The nanobody covers a patch of helices, strands and loops on a CwlJ-like spore germination cell wall hydrolase from Parvularcula. The surface mixes aromatic and aliphatic side chains with charged groups and accessible backbone. All structures and outcomes here are computed predictions, judged at the interface, and none is a measurement.

The target: MRRAAILSLFLLLACSPDPEPAPAPSPVPQTERADAALPTEELVCLATAAYFEARGEGEEGMAAVAHVVMNRAESEAYPDTPCAVVTQRRGRSCQFSWYCDGKPDQPKNLARYAEALTVARAVMNGEAPDPTDGATMFHASRSTPYWAQHASMTAEIGSHRFYRLD

The starting nanobody: QVQLQESGGGLVQAGGSLRLSCAASGRTFSDDSVGWFRQAPGTEREFVAAIFSINGTTYYADSVKGRFTISIDKAKNTVYLQMNSLKPEDTAVYYCAASEVPLSSDSKIYWGQGTQVTVSS

The predicted pose of the binder on its target:
């Protein structure tokens, strides 16, 4: 349901005003890029995280959240896919509170979700710089979690503070 | 549900060593900051050392750096504080604390009951 609804939302947002980008590019590398243009389960998970955490914080805020998920997925210490990172649980709680809060996880603001998809795709393809300097942790700027008091902050972006373990 | 049990405190001569243990029950240390704090009478509780269980990264207060070593045994669900070259200023009640490290959920901190360390001259 949630993943299917997200995929349907992709199709609803695929209202393309520009038909000319369809022309077949030449070699195999462009075929790989065309595959990356299709929504995948992993892209949807990444975009959903950016949407719920940072939809009011612009492209930089969404890119920061998306990069943290990707930084975790690329680390041997964490689950190795964006979806596994985004849905990771710890006892009764989740890494992302929106995932376990019992509410529907389908984005309702289609314009903000389209922005999240665009940002997540750029991050996943390596086309967006990482504003967090490799962070794997963050918290809301209004909170003072105990673990953050001795950790090294790498960035403060939007309403979040970002941390990397040295 | 989550309980932390300290052990290994006691009386020791200056220059001596002690090893504190903090055993957890009710959950395993998978992605936590686990550490030690201390409080001497009439002072605020102060940070001593922490380890992030996800990758073993450690942090130390300046006052103990080079003398204390924190470590984790995930199989035993236990964190250790090796305290060498002890000074009378290290006399305090030592508390184990564990903090979850979620991304967007509020973190919760759990405290042990404390163990007394007394360093005599």
């Amino acid at each position: 349901m949630r993943r299917a609804a997200i995929l349907s939302l992709f199709l609803l947002l695929a209202c393309s005003p520009d038909p000319e980008p369809a022309p077949a590019p030449s070699p195999v590398p462009q075929t790989e890029r065309a595959d990356a243009a299709l929504p995948t389960e992993e892209l949807v998970c990444l975009a959903t995280a950016a949407y719920f955490e940072a939809r009011g914080e612009g492209e930089e805020g969404m890119a920061a959240v998306a990069h943290v998920v990707m930084n975790r997925a690329e680390s041997e210490a964490y689950p190795d896919t964006p979806c596994a990172v985004v849905t990771q649980r710890r006892g009764r709680s989740c890494q992302f509170s929106w995932y376990c809060d019992g509410k529907p996880d389908q984005p309702k603001n289609l314009a903000r979700y389209a922005e999240a998809l665009t940002v997540a795709r750029a991050v996943m393809n390596g086309e967006a710089p990482d504003p967090t300097d490799g962070a794997t942790m963050f918290h809301a700027s209004r909170s003072t979690p105990y673990w953050a008091q001795h950790a090294s902050m790498t960035a403060e972006i939007g309403s979040h503070r970002f941390y990397r373990l040295d | 549900q989550v309980q932390l049990q300290e052990s290994g405190g006691g009386l020791v001569q200056a220059g001596g060593s002690l090893r504190l243990s903090c055993a957890a029950s009710g959950r395993t240390f998978s992605d936590d900051s686990v550490g030690w704090f201390r409080q001497a009478p009439g002072t605020e509780r102060e940070f001593v050392a922490a380890i992030f269980s996800i990758n073993g990264t450690t942090y130390y207060a300046d006052s103990v750096k080079g003398r204390f070593t924190i470590s984790i045994d995930k199989a035993k669900n236990t964190v250790y504080l090796q305290m060498n070259s002890l000074k009378p200023e290290d006399t305090a009640v030592y508390y184990c604390a564990a903090s979850e490290v979620p991304l967007s959920s509020d973190s919760k901190i759990y405290w042990g009951q404390g163990t007394q360390v007394t360093v005599s001259s």

Numbering is sequential along each chain, with no antibody scheme. Mutations are always in the binder, and each mutant is built on and compared with the working design, the best so far.

## L103P and S107G

In CDR3, L103 packs against target R72, F96, M137 and F138 and makes backbone hydrogen bonds with target Q95, while S107 grazes target P145 and W147. Together the mutations are expected to hurt badly, and no reliable pose emerges. Proline lacks an amide hydrogen and restricts the backbone, so it may disrupt the pairing with Q95.

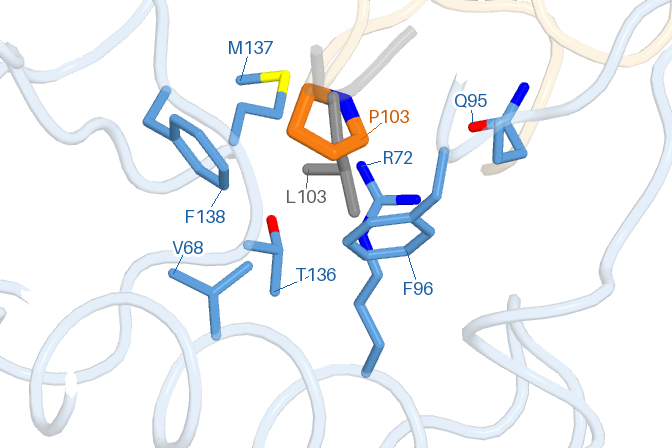
L103P near target R72, Q95, F96 and F138, with the old side chain gray, the new one orange and target residues blue. Each close-up shows one of several predicted models, with close polar atoms joined by dashes; some don't hold up in repeat predictions, and the text doesn't count them.

## A50R, S105N and S107V

A50 in CDR2 rests on target H150, S105 hydrogen-bonds to the backbone of target C94 and S97, and S107 lies at the interface's edge. This mutant is expected to hurt severely. It cannot be placed with confidence, so contacts offer no explanation, though arginine may be too large for the alanine's space.

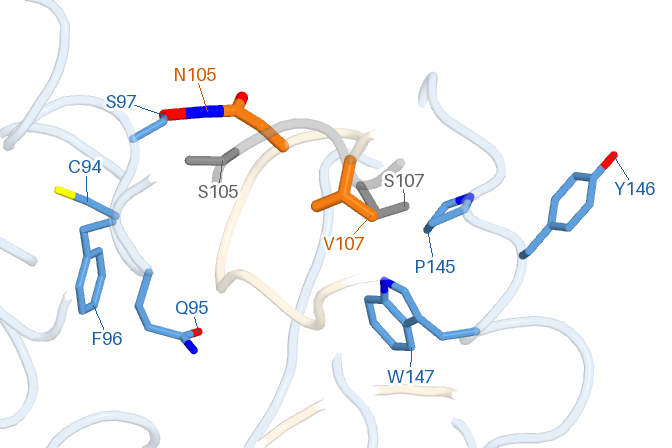
S105N and S107V near target C94, S97, P145 and W147.

## I54V and S105G

I54 in CDR2 lies against target A77 and Y78, and S105 bonds to the target backbone at C94 and S97. The pair is expected to help and becomes the working design. V54 keeps the same partners, while G105 only brushes target S97. The contacts do not explain the gain, although glycine might let CDR3 turn more comfortably.

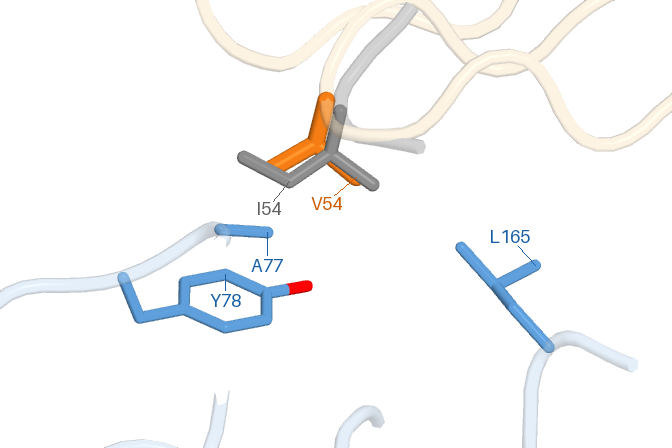
I54V beside target A77, Y78 and L165.

## D31E, L103S and S104Y

D31 in CDR1 forms a salt bridge with target R72 and a hydrogen bond with target Q95. L103 sits in the pocket by target F96 and F138, and S104 hydrogen-bonds to target E53, Q95 and S97. Changing all three is expected to hurt greatly, leaving no trustworthy pose. Serine probably underfills the pocket while tyrosine crowds the polar site next door.

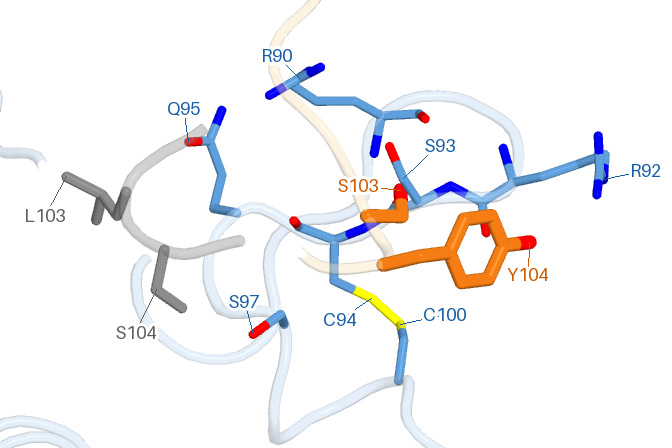
L103S and S104Y, laid onto the earlier design's pose, near target S93, C94, Q95 and S97.

## V101M and K108R

In CDR3, V101 packs against target M137 and W147 and bonds through its backbone to target R90; K108 has no persistent partner. These mutations are expected to help, and both are carried forward. M101 now also reaches target L165, while R108 still makes no lasting contact. Binder N55 gains a hydrogen bond to the L165 backbone, though binder D31 loses its salt bridge and F52 shifts its packing. Methionine's reach across this hydrophobic patch is the likelier benefit, but it is not tested alone.

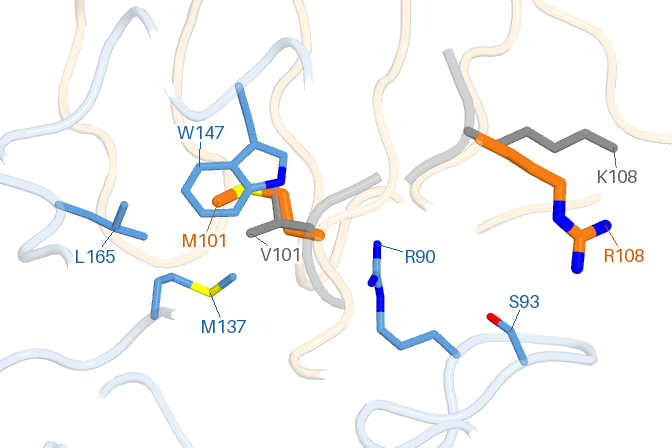
V101M and K108R, with target M137, W147 and L165.

## L103S, G105F and S107N

L103 occupies its pocket, G105 skims target S97, and S107 lightly touches target P145 and W147. The combination is expected to hurt heavily. No dependable pose is found; lost pocket packing and a bulky ring in place of glycine are both plausible causes.

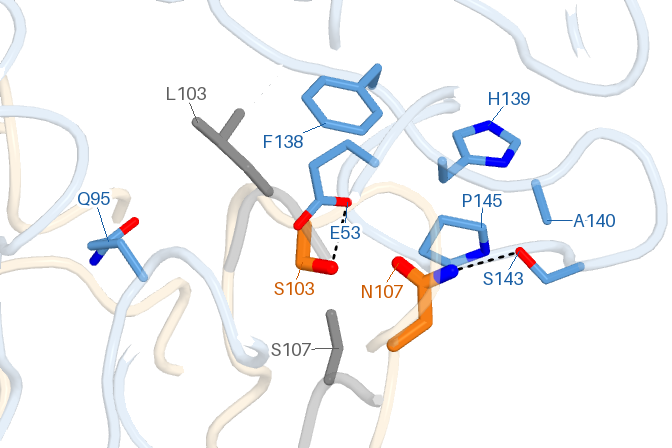
L103S and S107N near target Q95, F138, S143 and P145.

## F52I and M101I

F52 in CDR2 contacts target H150, A151 and L165, and M101 spans target M137, W147 and L165. The two isoleucines are expected to hurt considerably, and the pose becomes uncertain. Hydrophobicity alone seems insufficient: a short, branched side chain may match neither the ring's breadth nor methionine's reach.

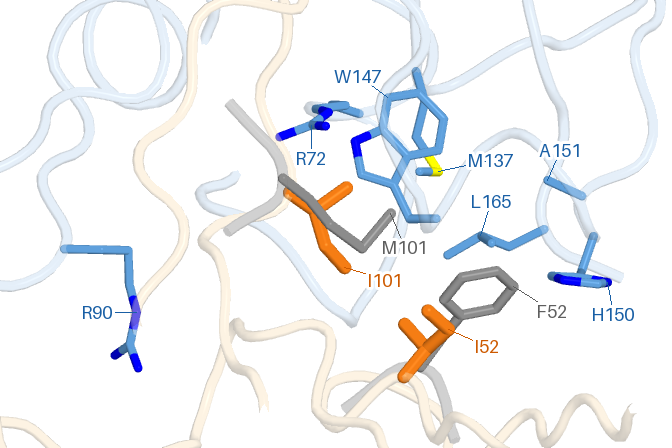
F52I and M101I near target M137, W147, H150 and L165.

## D31K, P102G and G105S

D31 lies against target R90 and hydrogen-bonds to target Q95. P102 grazes target C94, Q95, M137 and F138, and G105, here returned to serine, grazes target S97. The predictions say this should hurt a great deal, and give no convincing pose. Lysine brings positive charge toward target R72 and R90, and glycine at 102 may loosen CDR3.

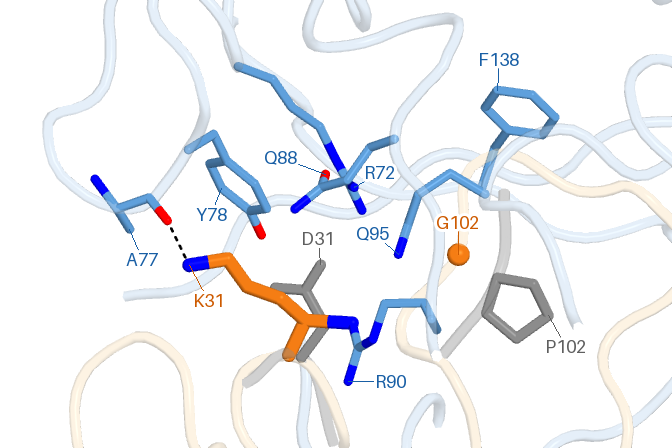
D31K and P102G near target R72, R90, Q95 and F138.

## D32Y and M101E

D32 in CDR1 forms a salt bridge with target R90, and M101 covers the hydrophobic patch around target W147. Replacing them is expected to hurt sharply. Without a reliable pose the cause is inferred: tyrosine cannot keep the salt bridge, and glutamate would put a charge against nonpolar surface.

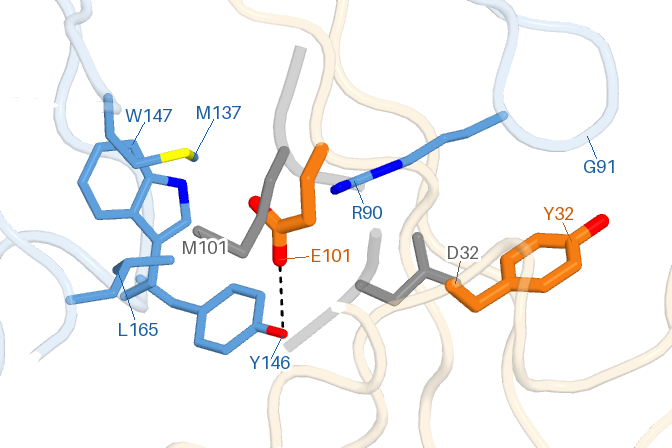
D32Y and M101E near target R90, M137, W147 and L165.

## S33Y, S99Q and P102L

S33 in CDR1 packs against target W147, which S99 in CDR3 only grazes. P102 makes glancing contact around target C94 and Q95. This set is expected to help and joins the working design.

Y33 lies against target Y146, W147 and H150 and hydrogen-bonds to H150. Q99 contacts target P145 and W147 and bonds to the backbone of Y146 and W147. L102 packs against target S93 and Q95, and binder E100 gains a hydrogen bond to S93. Larger side chains apparently fill space left open before, though their shares of the gain cannot be separated.

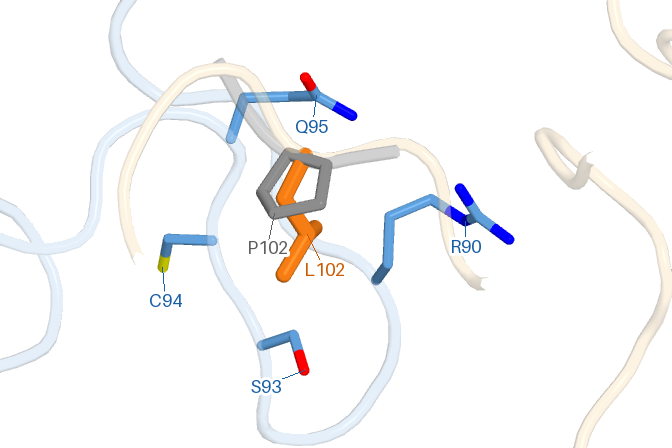
P102L beside target R90, S93, C94 and Q95.

## Y59H, L103K and I109L

Y59 in CDR2 packs against target H150 and hydrogen-bonds to its backbone, L103 fills its pocket, and I109 in CDR3 rests on target Y146. The mutant is expected to hurt. The pose shifts, and K103 trades the pocket packing and Q95 pairing for backbone bonds with target F138 and A140. H59 loses its hydrogen bond, L109 hardly reaches Y146, and binder N55 and T57 release the target L165 backbone. The new arrangement seems not to repay these losses.

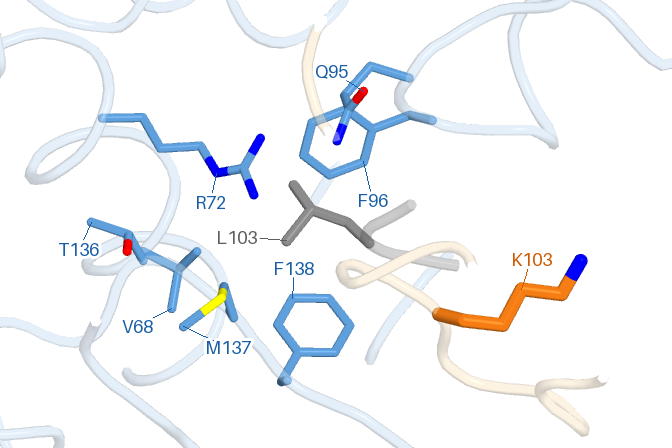
L103K among target R72, Q95, F96, M137 and F138.

## Y33N, Y59T and L103Y

Y33 contacts target Y146, W147 and H150, Y59 also holds H150, and L103 sits between target R72 and F138. These changes are expected to hurt substantially. N33 retains only W147, and T59 loses the hydrogen bond. Y103 keeps the backbone pairing with target Q95 but leaves target R72 and M137 for E53. Both a thinner cover on the aromatic patch and an altered pocket fit probably contribute.

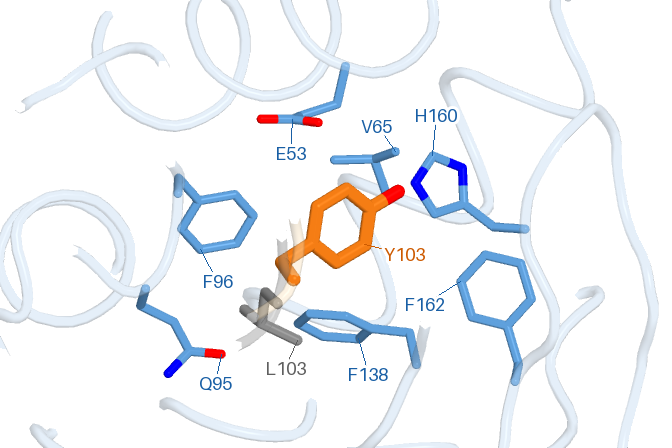
L103Y near target E53, Q95, F96 and F138.

## Y33W, F52L and S104R

Y33 covers the target's aromatic patch, F52 packs against target W147 and L165, and S104 bonds to target E53, Q95 and S97. Here the mutations are expected to hurt badly. W33 preserves the tyrosine's contacts, but L52 scarcely reaches L165. R104 forms a salt bridge with E53, yet gives up the serine's bonds to Q95 and S97 and approaches the positive charge of target R142. The changes at 52 and 104 therefore look the more costly.

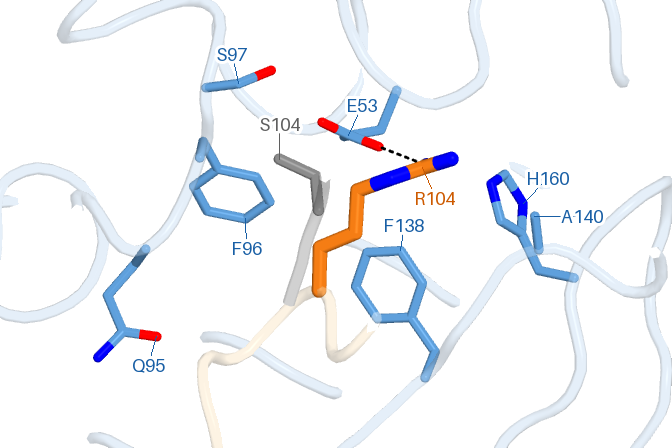
S104R near target E53, Q95, S97 and F138.

## T57S and L103F

T57 in CDR2 bonds to the target L165 backbone and packs against target D166, while L103 occupies the pocket. Though conservative, the pair is expected to hurt severely. F103 adds target V68 and V69, loses M137 and retains the Q95 pairing. S57 only brushes D166, and both it and binder N55 lose their bonds to L165. The ring may fit less well despite reaching further, or the loosened CDR2 may be responsible.

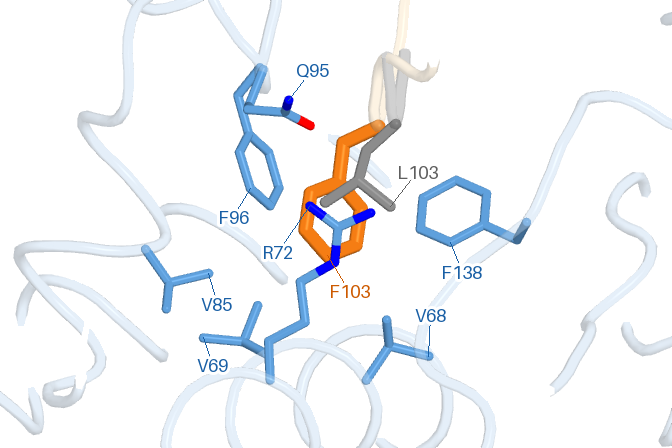
L103F among target V68, V69, R72, F96 and F138.

## V54I and S104I

V54, here returned to isoleucine, touches target A77 and Y78; S104 hydrogen-bonds to target E53, Q95 and S97. The mutant is expected to hurt greatly. I54 keeps the same partners, whereas I104 packs against target E53, F96 and F138 without any of the serine's hydrogen bonds. Binder N55 and T57 also let go of target L165. A nonpolar group against E53's carboxylate is a likely liability.

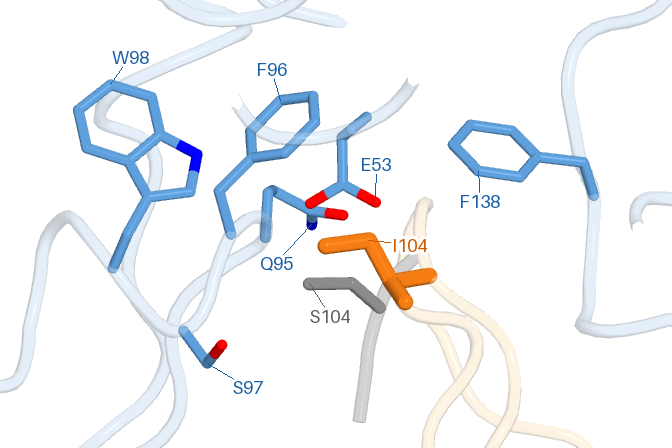
S104I near target E53, F96, S97 and F138.

## M101L and S104T

M101 packs against target M137, W147 and L165, and S104 bonds to target E53, Q95 and S97. These modest changes are expected to hurt. L101 keeps methionine's contacts. T104 still bonds to Q95 and S97, but only packs against E53, and binder E100 loses its bond to target S93. The extra methyl may keep the hydroxyl from pointing at E53, though leucine could share the blame.

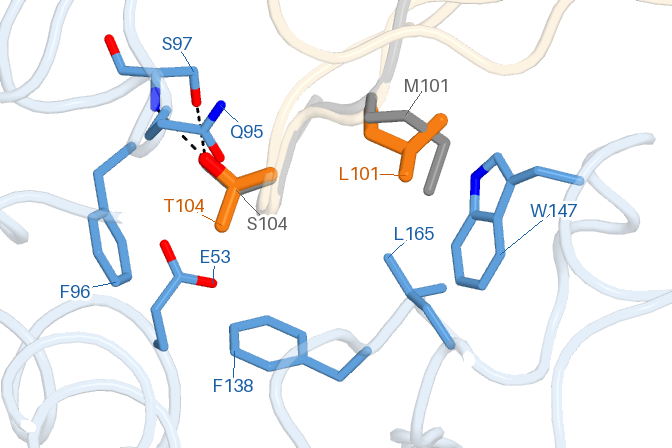
M101L and S104T near target E53, S97, W147 and L165.

## Y59W, L103W and G105L

Y59 holds target H150, L103 fills the pocket, and G105 skims target S97. Enlarging all three is expected to hurt heavily. W59 keeps the tyrosine's contacts, and L105 finds no steady partner. W103 extends to target V68, V69 and V85, but its backbone bonding to target Q95 is reduced, and binder S104 loses its own pairing with Q95. The indole may be prying CDR3 away from that backbone.

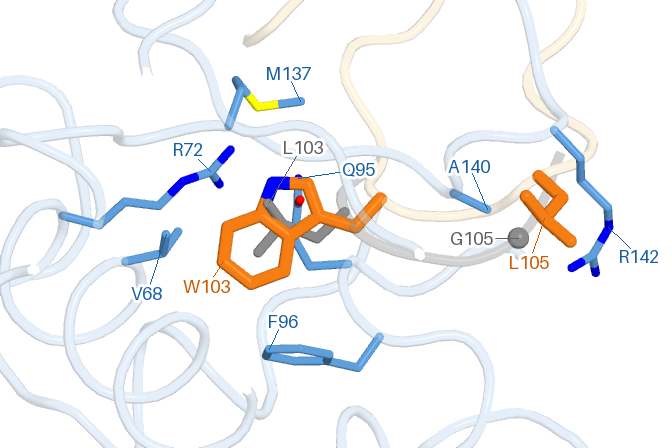
L103W and G105L near target V68, R72, Q95 and F96.

## What this target wants

The best design carries S33Y, I54V, S99Q, V101M, P102L, S105G and K108R. Its interface is confidently modelled, and it is predicted to be far better than the start.

Its sequence: QVQLQESGGGLVQAGGSLRLSCAASGRTFSDDYVGWFRQAPGTEREFVAAIFSVNGTTYYADSVKGRFTISIDKAKNTVYLQMNSLKPEDTAVYYCAAQEMLLSGDSRIYWGQGTQVTVSS

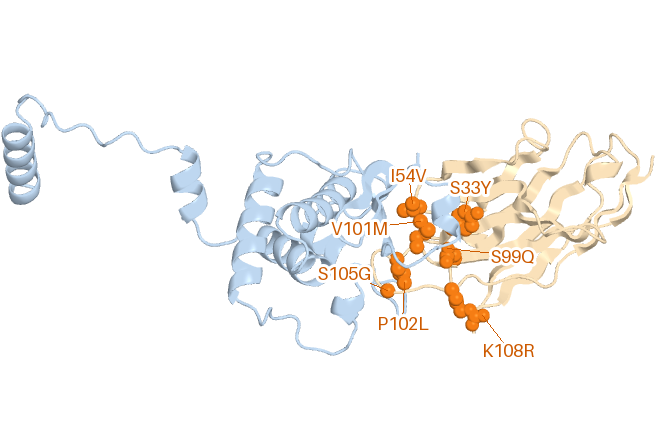
The final complex, with the target pale blue, the binder pale orange and side chains that differ from the start shown as orange spheres.

The predictions favor a CDR3 paired with the backbone of target Q95. They prefer leucine at binder 103, in the pocket formed by target R72, F96, M137 and F138, and serine at 104, whose small hydroxyl suits the site at target E53 and S97. Every mutant altering either position is expected to hurt, although each carries other mutations too.

Around this core they favor methionine at binder 101 across target M137, W147 and L165, leucine at 102 and glycine at 105. The target's Y146, W147 and H150 patch suits aromatics at binder 33, 52 and 59 and glutamine at 99, supported by framework F37, F47 and W111. Aspartates at binder 31 and 32 suit the surface around target R90, while binder N55 and T57 hold the target L165 backbone.

The predictions argue against proline, small polar groups, charge or rings at binder 103, extra bulk at 104, charge at 101, positive charge near the target's arginines, and added packing that costs the hydrogen bonds to target Q95 and E53.